# A minibinder on the strand edge of a Lentzea DUF4937 protein

The binder covers an exposed β-strand edge and the neighbouring helices and loop of a DUF4937 domain-containing protein from Lentzea. Structures and effects on binding all come from computational prediction, not measurement.

Target sequence: MLIKWVRCEVTDPAAFDRGQRGWGALAGLPGFLGQRGGWGEQGIAHVVAFWRSADDHAAFLAGPHDALAAAQRGTYGEIEVRLFEGDPALVASDLRCVTGEVVALEPSWTVPPAV

Starting binder: SAEEELIRRIAAEAIAEMAAEGGDEDAEYEVEPDYADDDETGERALVAVHVRRYRRGRPTEQVTVVLGPPEPFSPSQQRAIDRFIN

This is the structural model for those sequences.
Amino acid sequence: MLIKWVRCEVTDPAAFDRGQRGWGALAGLPGFLGQRGGWGEQGIAHVVAFWRSADDHAAFLAGPHDALAAAQRGTYGEIEVRLFEGDPALVASDLRCVTGEVVALEPSWTVPPAV
Amino acid sequence: SAEEELIRRIAAEAIAEMAAEGGDEDAEYEVEPDYADDDETGERALVAVHVRRYRRGRPTEQVTVVLGPPEPFSPSQQRAIDRFIN
């Protein structure tokens, strides 16, 4: 299982939040297993996504990603992305298990997989 | 150059983070700087550094550090950076 951890310095929190609410189209994508996120310390946002495989994630990047990402343009500074294989149990775990810090979860950023 | 030193520093930090997680036996690392052009002027900027971990020829982990420049990126460079959010 692939885990994608995005850590951003956010320069416009309200606009970043508005854009982050717009990722609902993920729910129907092949291999998408969920996404959650929220605020860390000092203007840092964390977004963690779970994918069945690297191939399913690559199809997302080649397909709908860029259109969805455009809504958050200009709301962030530095970004760090980590992609790694992880335990399926992490899908339901506290995000600190991935990020190493407490994440104040934003329920509106949560995208469950489709039924 | 200063850019080469920046790339080397970013790569060293990412490698250290991945190695500290364990499983470094037979690990290989690839460092790939990523550039984006200003479509109007042709000016090129370093926008990210990718550091990939391989074990036995198979990619197992990647860290990408996307730079925040001292000056604003052009629209085309910003679009290249947008690919890294989510």

In the starting model, the binder's third strand pairs with the target through backbone hydrogen bonds to I79, V81 and L83. The intervening target residues, E78, E80, R82 and F84, form a largely charged face beside the binder's first helix. The binder's second helix lies by target R73 and Y76, and its C-terminal tail reaches target F16, Q20 and W23.

Mutations always refer to the binder. Each variant is made from, and compared with, the reference, meaning the best design so far.

## The paired strand

The first variant combines E61->I and V63->F, and it ranks higher, becoming the reference. Both positions lie on the third strand. I61 gives up the glutamate's salt bridge with target R82 but stays against target F84, while F63 lies over target E80 and R82, as the valine did. Long charged side chains have aliphatic stems, and covering these with a broad ring may be worth more than an exposed ion pair, though neither mutation is tested alone.

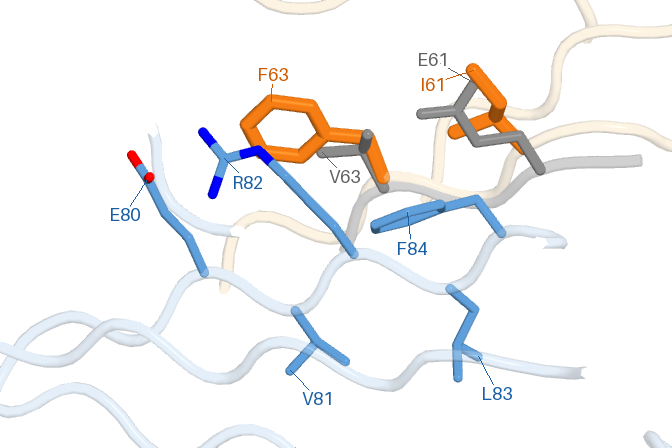
V63->F and E61->I beside target E80 to F84, with old side chains gray, new ones orange and target residues blue. Throughout, dashed lines are the polar contacts of just the one model drawn; the discussion ignores those that don't recur across predictions.

With F63->Y, the design ranks lower. The tyrosine hydrogen-bonds to target R82 and still rests on it, but loses contact with target E80. Satisfying the hydroxyl may draw the ring away from a position where it covers both residues.

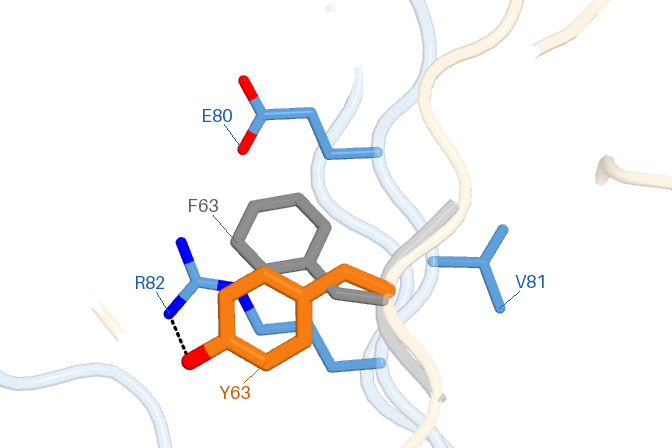
F63->Y with target E80, V81 and R82.

T64->Y together with F84->L ranks far lower. On the strand, Y64 keeps the backbone bond to target V81 and adds side-chain contact there. In the second helix, binder residue 84 only grazes the target before and after, but nearby binder I85 loses target F16 and picks up I79. A bulkier strand residue, a smaller helix residue, or both may unsettle the tail.

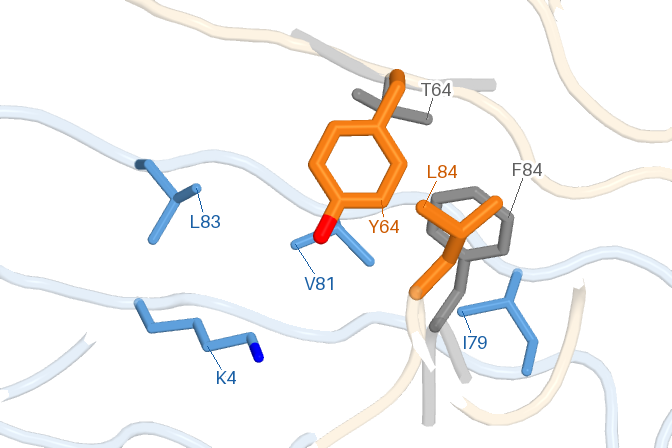
T64->Y and F84->L with target K4, I79, V81 and L83.

## The tail, the first helix and the charged face

Pairing E17->A with N86->A also ranks far lower. In the first helix, A17 loses the salt bridge to target R82. At the C-terminus, N86 had hydrogen-bonded to target K4, Q20 and Q72 and leaned on W23 and V47, whereas alanine retains only V47. The loss of that polar network is a plausible cause, although the two effects cannot be separated.

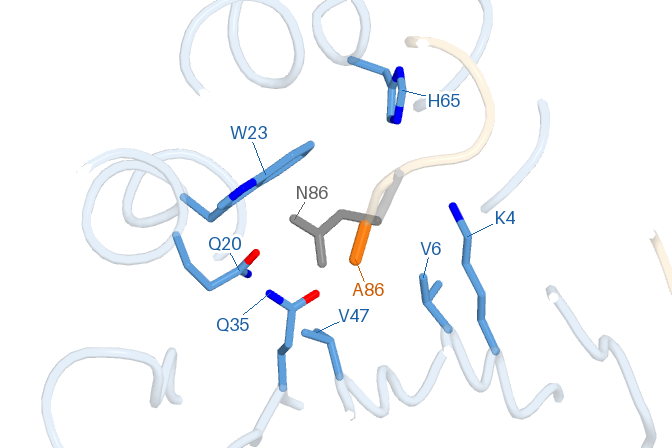
N86->A among target K4, Q20, W23, V47 and their neighbours.

The variant carrying R58->H and F63->L falls far below the reference. Strand position 58 has no persistent target contact with either side chain. L63 touches target R82 but, like tyrosine, misses E80, again suggesting that coverage of both matters. An indirect effect of H58 remains possible.

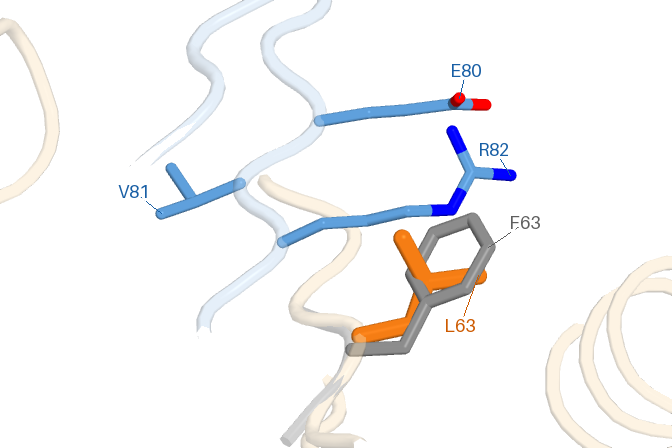
F63->L with target E80, V81 and R82.

E17->K ranks higher and is carried forward. The glutamate paired with target R82, and the lysine pairs with target E80 instead. Binder E21 regains a salt bridge with target R82, so the first helix now offers each of these target residues an opposite charge. That complementarity probably explains the gain.

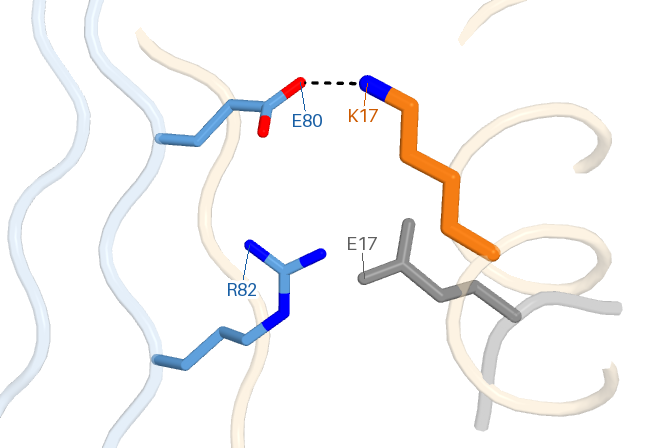
E17->K with target E80 and R82.

Combining K17->H with F84->R ranks far lower, and the model can no longer place the binder reliably. Histidine is shorter than lysine and mostly neutral, a poorer partner for target E80. Arginine puts a charge where binder F84 brushed target V6, H65, I79 and V81, a mostly hydrophobic patch. Either could be responsible.

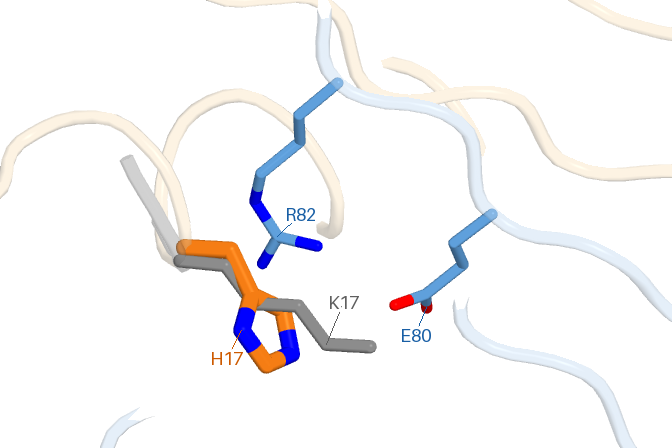
K17->H with target E80 and R82, the variant laid onto the earlier design's pose.

## The strand and the helix that follows it

V65->T with G68->S ranks higher, and both enter the reference. T65 rests against target E78 as the valine did, keeping a strand-friendly branched shape while adding polarity beside an acid. In the following loop, S68 makes fuller contact with target G77 and E78 than glycine managed. Binder R79 also settles against target R73. This end of the interface may simply fit more snugly, but the credit belongs to the pair.

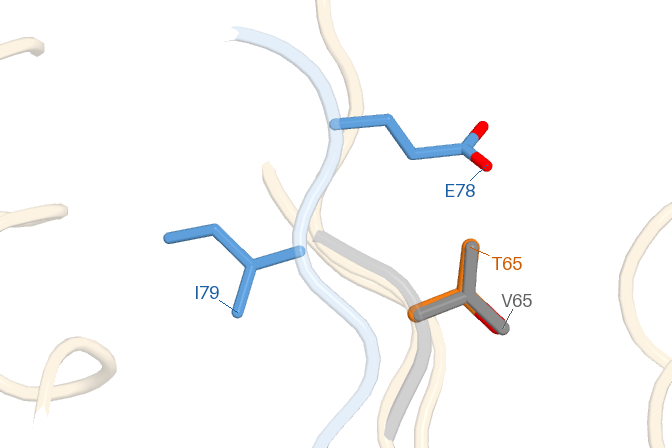
V65->T with target E78 and I79.

Changing R79->Q and D82->V ranks the design far lower and leaves its placement uncertain. Both second-helix residues had engaged target R73, R79 by packing and D82 through a salt bridge. Valine cannot make that bridge and is also a relatively poor helix former, so the cost could come from lost contacts or a less stable helix.

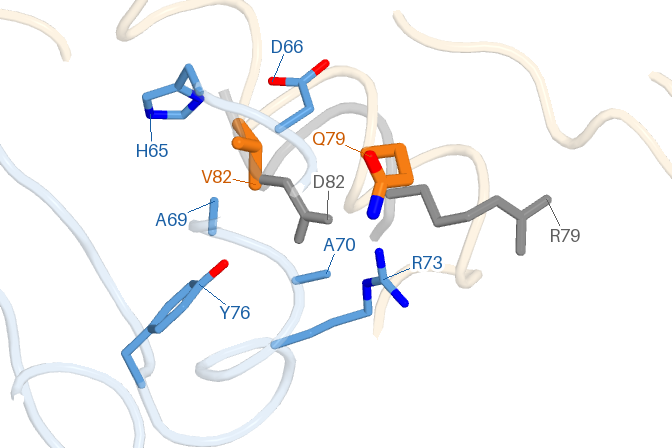
D82->V and R79->Q near target R73 and Y76, the variant laid onto the earlier design's pose.

Q62->I leaves the rank essentially unchanged and is not kept. This strand residue bonds to target L83 through its backbone, which isoleucine does just as glutamine did.

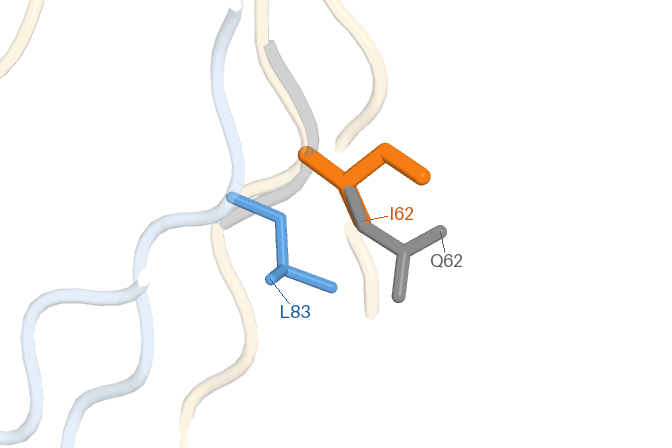
Q62->I beside target L83.

D82->S ranks about level with the reference, which stays. Serine still touches target R73 without the salt bridge, while binder R83 gains a salt bridge to target D66 and a hydrogen bond to the backbone of target L61. These may compensate. The aspartate's bridge thus looks dispensable, and its loss alone is unlikely to explain the result with Q79 and V82.

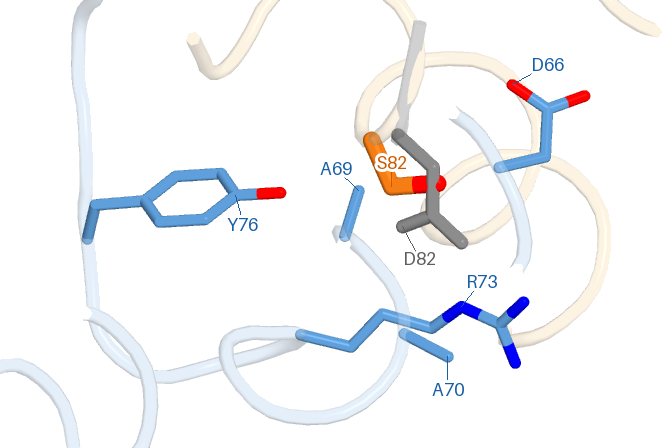
D82->S with target D66, R73, Y76 and nearby alanines.

## Around both helices and the strand edge

Together, E13->R and G23->P make no real difference to the rank, and neither is retained. In the first helix, R13 forms salt bridges with target E78 and E80 where the glutamate had no lasting contact. P23, in a loop, stays clear of the target. Binder K17 now lies near target R7, and that repulsion may offset the new attraction.

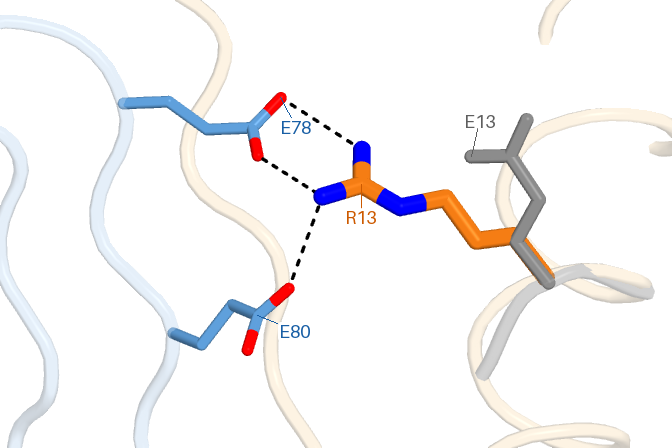
E13->R with target E78 and E80.

Reverting with K17->E and S68->G ranks far lower. E17 returns to target R82, and binder E21 loses its bridge there. G68 only skims target G77 and E78, while binder F63 and T65 lose contact with target E80 and E78, respectively. The charged face is less well covered, consistent with the earlier gains.

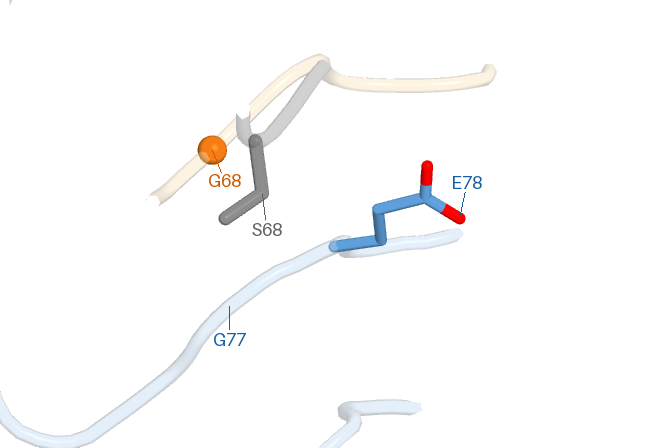
S68->G with target G77 and E78.

E13->R paired with F84->H ranks about the same, so the reference holds. R13 bridges to target E78, again with binder K17 near target R7. H84 keeps light contact with target V6, I79 and V81, and binder R83 engages target L61 and D66 as binder R79 leaves R73. Once more, an added salt bridge brings no net benefit.

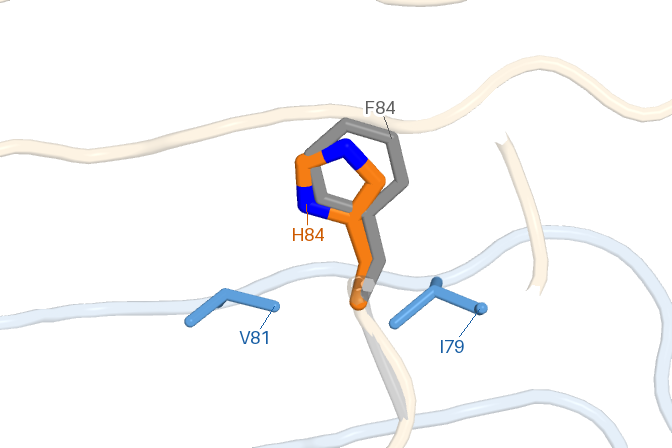
F84->H with target I79 and V81.

With P59->L and F84->H, the rank again holds steady, and the variant is set aside. Strand position 59 stays out of the interface, and H84 makes the same glancing contacts. Histidine's tolerance in both pairings suggests that a flat ring is adequate at binder position 84.

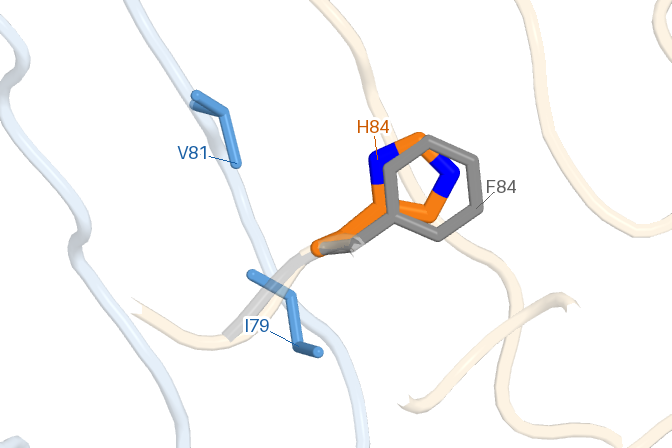
F84->H, from the variant with P59->L, beside target I79 and V81.

The combination of I81->L and R83->Y ranks far lower. In the second helix, I81 had lightly touched target Y76 and I79, and R83 target L61, H65 and D66. Neither replacement keeps a stable contact, and binder I61 and T65 lose their packing too. Such distant losses suggest a shifted binder, which the modest original contacts do not readily explain.

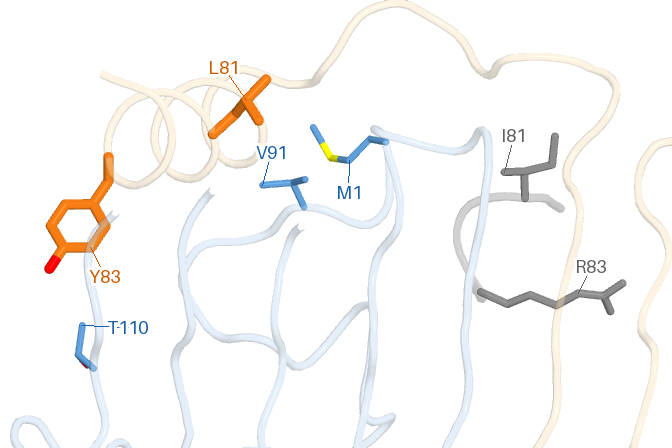
R83->Y and I81->L with target M1, V91 and T110, the old binder laid onto the new pose.

E21->Y alongside V66->Y ends up far below the reference. Y21 trades the salt bridge with target R82 for contact with target F84, and binder K17 now sits near the like charge of R82. Y66 keeps its backbone bond and packing with target I79 and also reaches V81, but binder F63 loses target E80. Disrupted charge pairing, crowding at the strand, or both could outweigh the added aromatic contact.

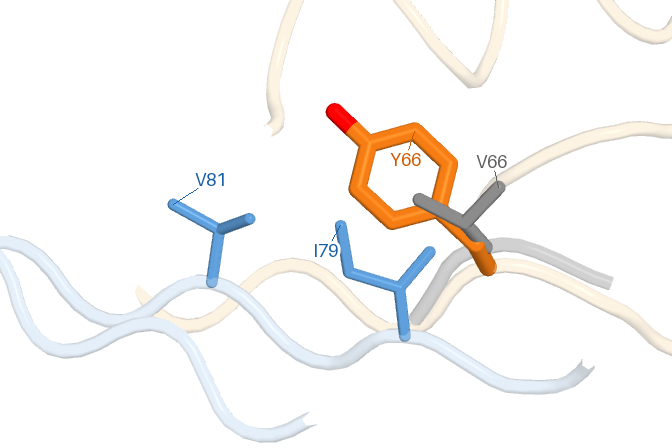
V66->Y with target I79 and V81.

## What this surface wants

The best design carries E17->K, E61->I, V63->F, V65->T and G68->S. It ranks far higher than the start, with a confidently predicted interface.

Final binder: SAEEELIRRIAAEAIAKMAAEGGDEDAEYEVEPDYADDDETGERALVAVHVRRYRRGRPTIQFTTVLSPPEPFSPSQQRAIDRFIN

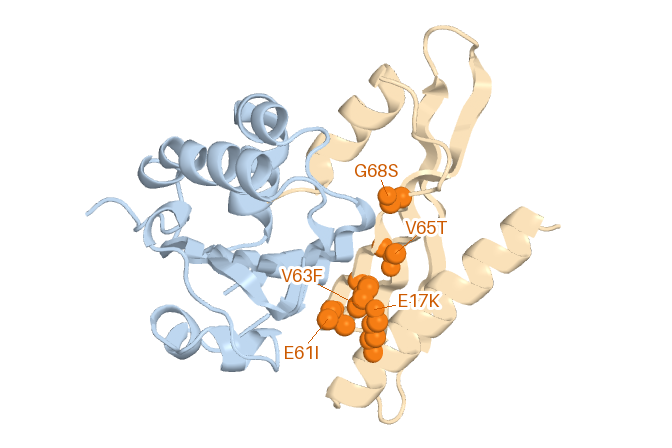
The final complex, with the target pale blue, the binder pale orange and side chains that differ from the start as orange spheres.

The predictions favor a binder strand whose positions 62, 64 and 66 pair with the backbone of target L83, V81 and I79. Across the charged face, they favor isoleucine at binder position 61 and phenylalanine at 63, with lysine at 17 and glutamate at 21 opposite target E80 and R82. The small polar pair of binder T65 and S68 suits the region around target E78.

At the other end, the preferred model keeps binder Q78 and R79 against target R73, I85 against target F16, A69 and Y76, and N86 in its hydrogen-bond network. There is latitude for isoleucine at binder position 62, serine at 82 and histidine at 84.

The predictions argue against tyrosine at binder position 63 and an acid at 17. On the weaker evidence of paired mutations, they also discourage tyrosine at 21, 64 or 66, leucine at 63, leucine or arginine at 84, alanine at 86, and changing 79 with 82 or 81 with 83. Extra salt bridges help little in these models unless the surrounding charges and packing also fit.